Mutations in a minibinder against a response regulator transcription factor

The target was a response regulator transcription factor from Betaproteobacteria, and the sequence used may represent one domain of it. Its binding site was a largely helical surface, with a hydrophobic patch bordered by polar and acidic residues.

Target sequence: MLPHRPLPKPLVCVVDDDEMVRTSLHMLLEVLDMRVSTYASGAAFLDDPFAQDCDVLILDVRMPGLSGLQVQQLLNERHSEVPILFISGHGDIPMAVRAMRAGALDFLQKPFNDQVLIDWIHSAIARREAARRHAAEAAEFRGRLESLTTREREVLDAVMAGKANKVIAADFGISLKTIEQHRGRVMAKLGVRKVADVFRHMQLLEGPASGSSPGDSTAAPGSAH

Starting minibinder, 63 residues: MEEASEALRRKELDYFRRHGPPPPGMKIPYDVIDRAAGITDPEEQRRFRERLARELGRPELAN

Modelled complex:
Amino acid sequence: MLPHRPLPKPLVCVVDDDEMVRTSLHMLLEVLDMRVSTYASGAAFLDDPFAQDCDVLILDVRMPGLSGLQVQQLLNERHSEVPILFISGHGDIPMAVRAMRAGALDFLQKPFNDQVLIDWIHSAIARREAARRHAAEAAEFRGRLESLTTREREVLDAVMAGKANKVIAADFGISLKTIEQHRGRVMAKLGVRKVADVFRHMQLLEGPASGSSPGDSTAAPGSAH
Amino acid sequence: MEEASEALRRKELDYFRRHGPPPPGMKIPYDVIDRAAGITDPEEQRRFRERLARELGRPELAN
């Protein structure tokens, strides 16, 4: 197995007005080799310019000043994609439902099992890292597509439509040799060897779920559609 | 694996060196930490908890 290059340690932000909660989570998460920032209020979290770099937000529901739901709303208005786990004292199912409808990933009632919290954090981090890798791959390939000349893009489109080089040459009114040269340049600029690789990379531009099946827009379990 | 286990134990000790022992009444979640370190031998688990409690001057932390 090749040595794994370490990724930056995940940053977990904890927002809770209870000092005991902040202290216990800071201890648990730092000992488990995570970077941790704690905040006594929603306002303190929102005012920190580096808080938007957090990989996971642990957010208390009921706090003086801005509630956890208000913090969530402000983050949604800023188009933040940070995964949020709510924690709540004295089980508040209606608030949990509101948080989940607003995009929270999960909800735990205090006192919570530490291992459940840790497993959730690891899962959220893994999901976020996968999304970043997917976005980086898509951005790199998009840049390669943008390096194509207008003619090269036309050749690519014809190749993606499944046309043989003879057909493309006839359609464009140019020699077969010229099409072979254009196709070679296109494949080189895209960094691929086969047309199948182009299709695979094009799916990255559409996002992880959009190209998986023609019927994906039909009913999901529990859908009101 | 064994280097990762020792690194995690070192980070645990370093945390308390920097921040002091936990407040009274706070429990150390040893089972979560032992699991993350890959330590399953109950005797090794017990020896570390006793070491930590001794170094922090808090014998109740060994529980």

At the start, the binder's first helix laid Leu8, Glu12, Tyr15 and Phe16 against the target between His26 and Leu32, while its Lys11 and Arg18 formed salt bridges with target Asp33 and Glu30, respectively. The following binder loop contributed Pro23, Met26 and Pro29, and the second helix reached target Val31, Asp114 and Gln115. All structures and effects on binding described here came from computation rather than experiment.

1. L61F was predicted to bind worse than the starting design and was dropped. Binder Leu61, in a loop near the chain's end, had no stable contact with the target, and the variant could not be placed with confidence. The contacts did not explain the loss.

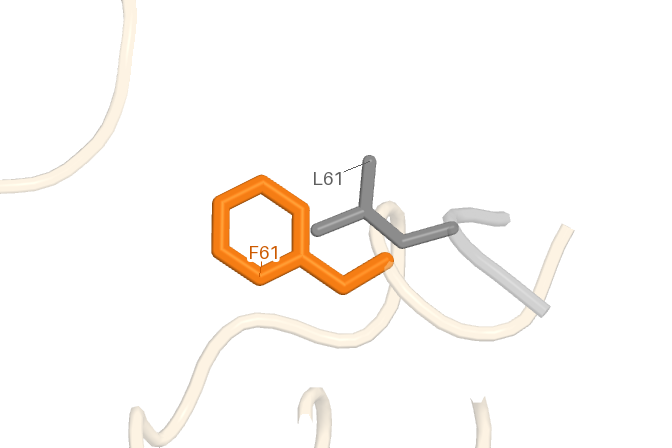
Close-up of L61F, with the old side chain in gray and the new one in orange; target residues, blue elsewhere, were too distant to draw. Only one of the repeated predictions is pictured each time, with dashes for its possible hydrogen bonds; the text follows the consensus of the predictions, so the two can differ.

2. P22I was far inferior by the score, so the starting design stayed. Binder Pro22 lay in the loop after the first helix and only grazed target Met27, and the variant had no reliable binding position. Because proline restricts the backbone, it may have held the neighboring contact residues in place.

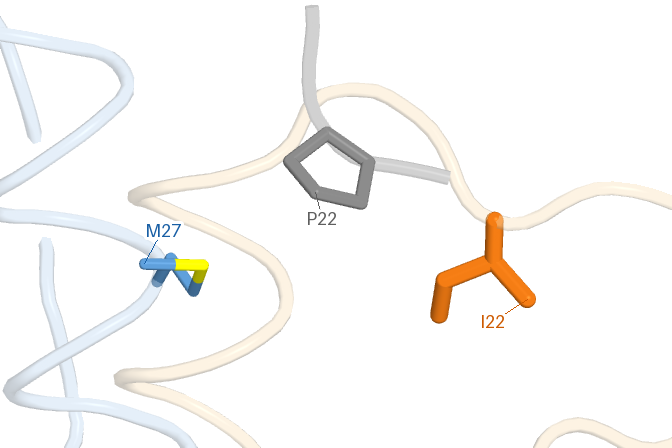
P22I near target Met27, with the variant overlaid on the earlier design's pose.

3. L8V was predicted to stabilize the complex and became the best design so far. In the binder's first helix, Leu8 had rested against target Leu32, whereas the shorter valine just brushed target Val31. Binder Pro29 also gained a contact with target Asp114, so the smaller side chain may have let the binder settle differently.

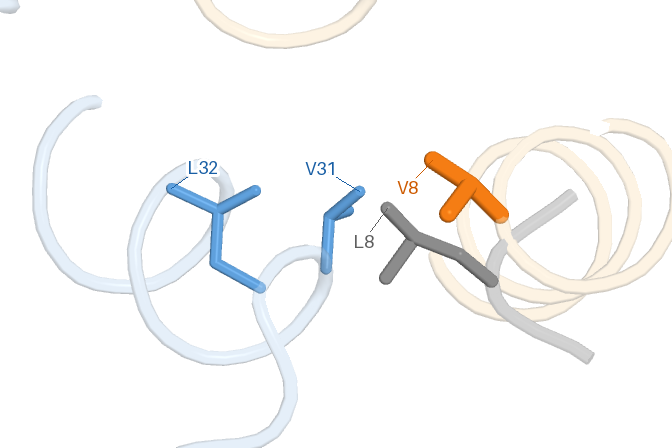
L8V beside target Val31 and Leu32.

4. With A36Q added, the design was predicted to bind better, and the mutation was kept. Ala36, in the binder's second helix, had scarcely reached target Leu32, but glutamine packed against both Leu32 and Ile118. Although its tip is polar, its longer carbon chain probably helped cover this hydrophobic surface.

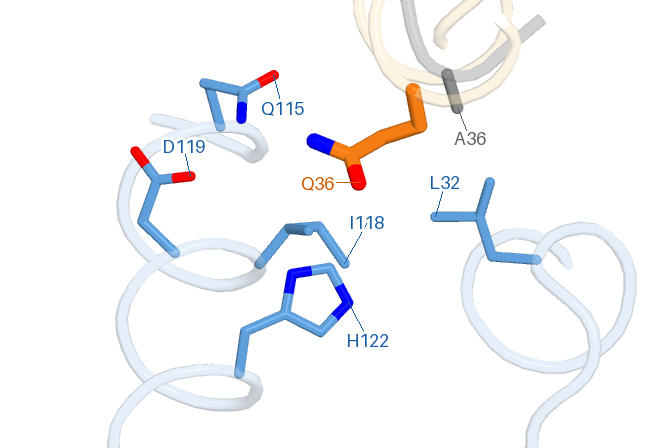
A36Q with target Leu32, Gln115, Ile118, Asp119 and His122.

5. H19R was predicted to destabilize the complex greatly and was discarded. His19, in the binder's first helix, had lightly touched target His26 and Glu30. Arginine might seem a natural partner for that glutamate, but the modelled arrangement became uncertain, perhaps because a long, charged side chain fitted poorly next to binder Arg18.

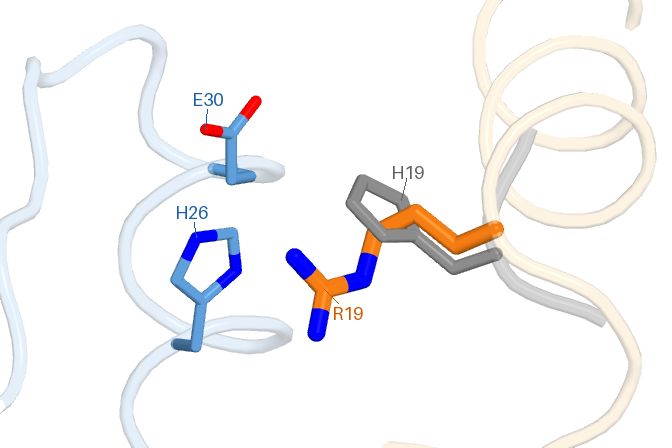
H19R near target His26 and Glu30.

6. R18E was predicted to bind far worse than the best design so far and was rejected. Arg18, in the binder's first helix, had formed a salt bridge with target Glu30. The variant could not be positioned reliably, but reversing the charge presumably replaced that attraction with repulsion.

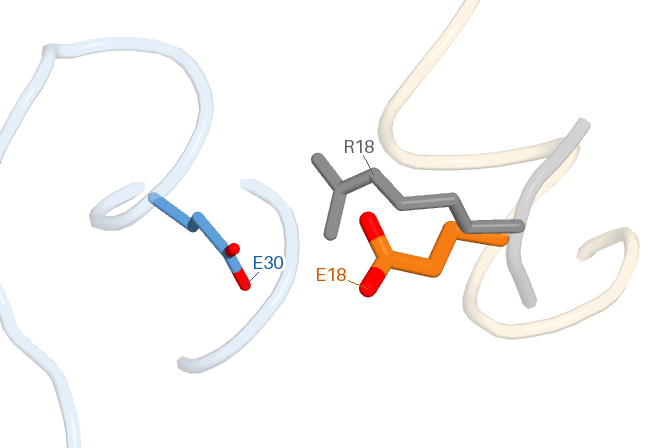
R18E and target Glu30, with the variant superimposed on the earlier design's pose.

7. By the score, K27M was far inferior, and the lysine stayed. Binder Lys27, in the loop, had made only glancing contact with target Met27, and the mutation left no trustworthy model of the complex. So slight a contact did not account for so large a loss.

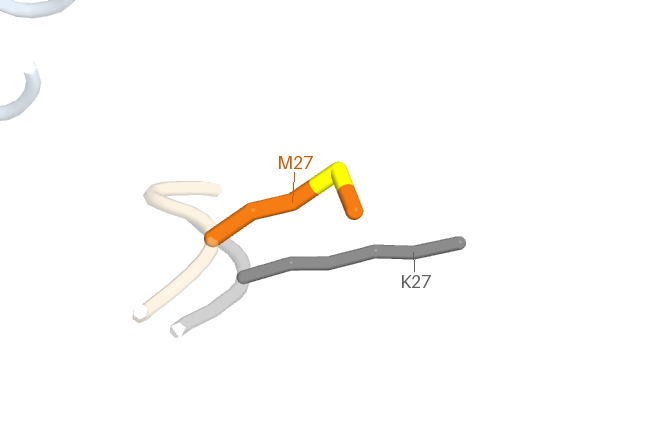
K27M in the binder, with no target residue near enough to draw.

8. M26F was superior by the score and was carried forward. At this binder loop position, methionine and phenylalanine both lay against target Met20, Thr23, Ser24 and Met27. Since the partners were unchanged, the broad, rigid ring probably fitted the same surface better than the flexible methionine had.

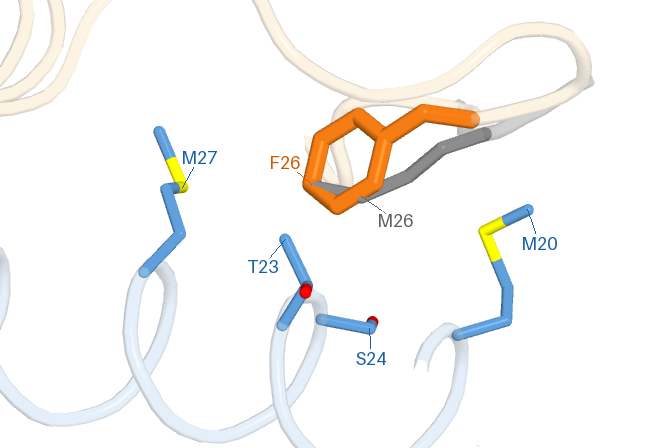
M26F among target Met20, Thr23, Ser24 and Met27.

9. I33L was predicted to destabilize the complex severely and was not kept. Ile33, in the binder's second helix, had nestled against target Met27, Leu28 and Val31, while the leucine variant's placement was uncertain. The two side chains match in size but branch differently, which suggested that shape mattered in this version of the interface.

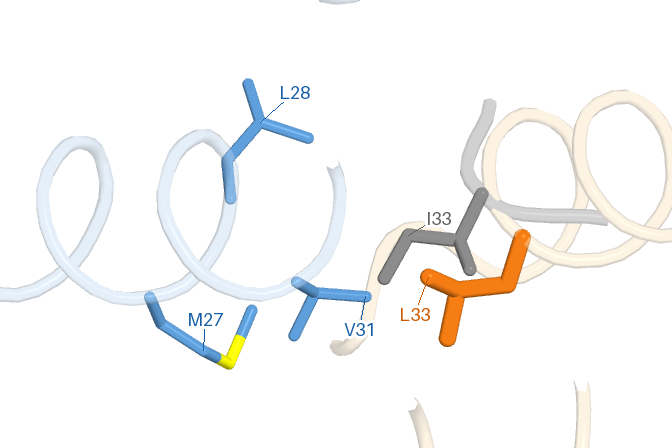
I33L facing target Met27, Leu28 and Val31.

10. E12L was predicted to bind about as well as the best design so far and did not replace it. In the binder's first helix, Glu12 had packed against target Val31, and leucine reached target Met27 as well. Binder His19 gained packing against target His26, but binder Lys11, Pro23 and Phe26 lost theirs against target Val31, Thr23 and Met20, respectively. The gains and losses may have cancelled.

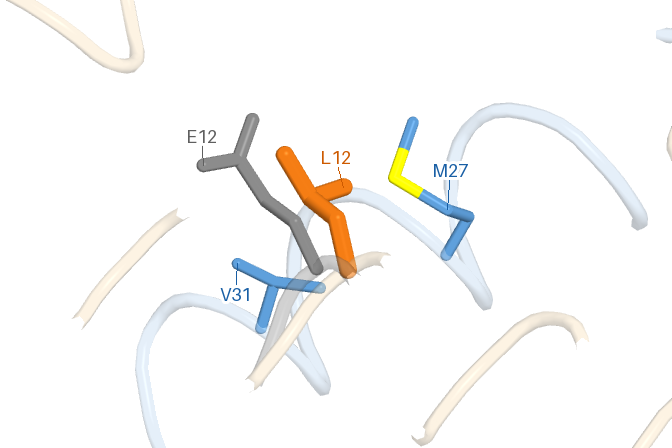
E12L beside target Met27 and Val31.

11. H19L came out far inferior by the score and was set aside. In the best design so far, binder His19 formed a hydrogen bond with target Glu30, which a leucine side chain cannot make. No dependable arrangement emerged for the variant. Together with H19R, this suggested that the position needed histidine's particular combination of compact shape and polarity.

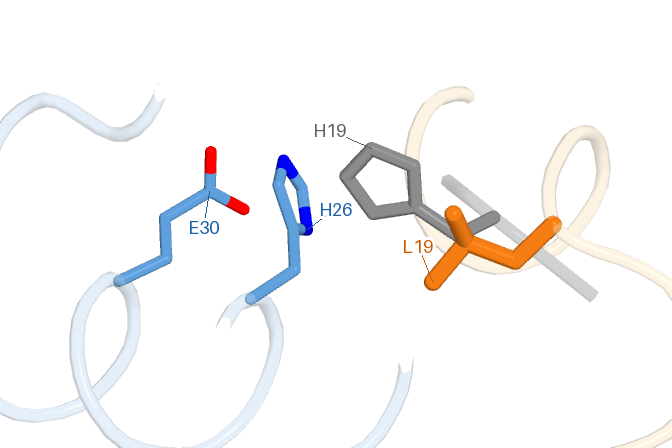
H19L near target His26 and Glu30, with the variant overlaid on the earlier design's pose.

12. E12I was predicted to bind better and was adopted. Binder Ile12 packed against target Met27, where glutamate had lain against target Val31. Binder Lys11 gained a hydrogen bond to the backbone of target Val31, and binder Pro29 picked up packing against target Asp114. Against this, binder Asp31 came close to the like-charged Asp114, binder Ile33 lost its packing with target Met27 and Leu28, and binder Gln36 lost target Ile118. Since leucine had brought no gain here, hydrophobicity alone seemed insufficient, and isoleucine's branching near the backbone may have seated the helix more favorably.

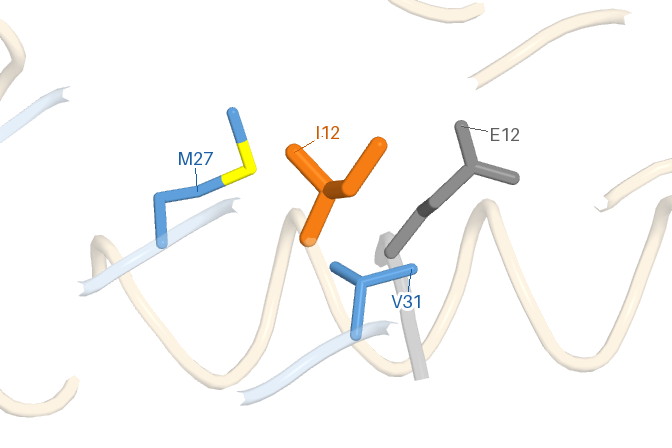
E12I with target Med27 and Val31.

13. I33L, now made in the design containing Ile12, was about equal by the score and was not adopted. Binder Ile33 had by then only skimmed target Leu28 and Val31, and leucine packed against both. The contrast with trial 9 suggested that E12I had loosened the fit here enough to admit either shape.

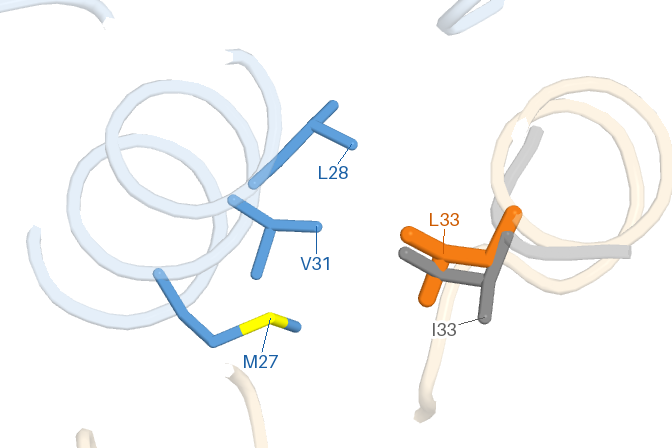
I33L in the Ile12 design, with target Met27, Leu28 and Val31.

14. F16R was predicted to destabilize the complex strongly, so phenylalanine was retained. Phe16, in the binder's first helix, had covered target Thr23 and Met27. Arginine made no lasting contact with the target, and binder Ile12 also lost its hold on target Met27. A charged group was probably ill suited to this largely nonpolar cluster.

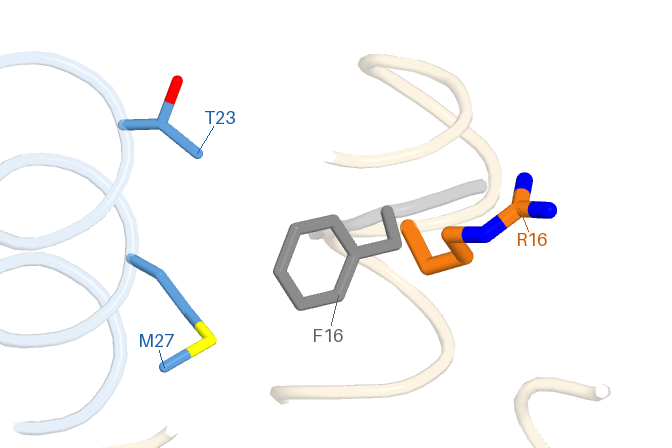
F16R near target Thr23 and Met27.

15. Q36I left predicted binding about the same, and glutamine remained. Either side chain at this position in the binder's second helix packed against target Leu32. With isoleucine, however, binder Phe26 lost its packing against target Met27, as did binder Pro29 against target Leu28 and Asp114. These losses may have offset any benefit from a more hydrophobic residue.

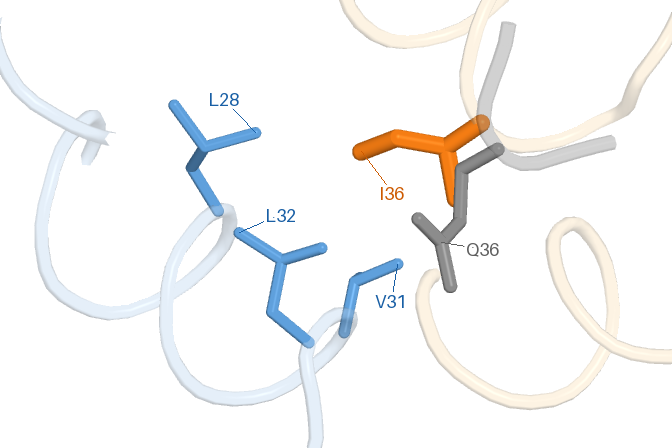
Q36I with target Leu28, Val31 and Leu32.

The best design overall came from trial 12 and carried L8V, E12I, M26F and A36Q. It was predicted to bind far better than the starting design, and its interface was modelled with confidence.

Final sequence: MEEASEAVRRKILDYFRRHGPPPPGFKIPYDVIDRQAGITDPEEQRRFRERLARELGRPELAN

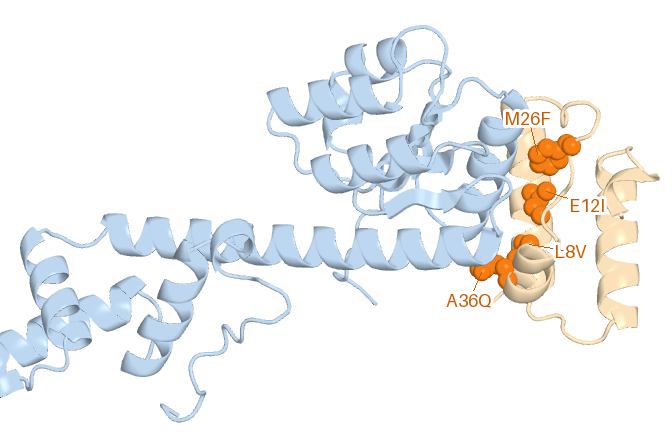
The whole final complex, with the target in pale blue, the binder in pale orange and the side chains that differed from the start as orange spheres.

The predictions favored a binder that covered the surface around target Met27 with well-fitted nonpolar side chains: isoleucine at binder position 12 and aromatic rings at 16 and 26. They also favored the smaller valine over leucine at position 8, and a side chain at 36 large enough to reach target Leu32, whether glutamine or isoleucine. Binder Tyr15, Pro23, Pro29 and Val32 supplied further packing, though none was varied.

At the polar rim, the predictions favored keeping binder Arg18 and His19 near target Glu30. Binder Lys11 and Arg35, also unvaried, paired with target Asp33 and Gln115, respectively. The results argued against a negative charge at binder position 18, arginine in place of Phe16, and the tested replacements of binder Pro22, Lys27 and Leu61, even though those three made little or no contact. At binder position 33, isoleucine was the safer predicted choice, since leucine was tolerated only once Ile12 was present.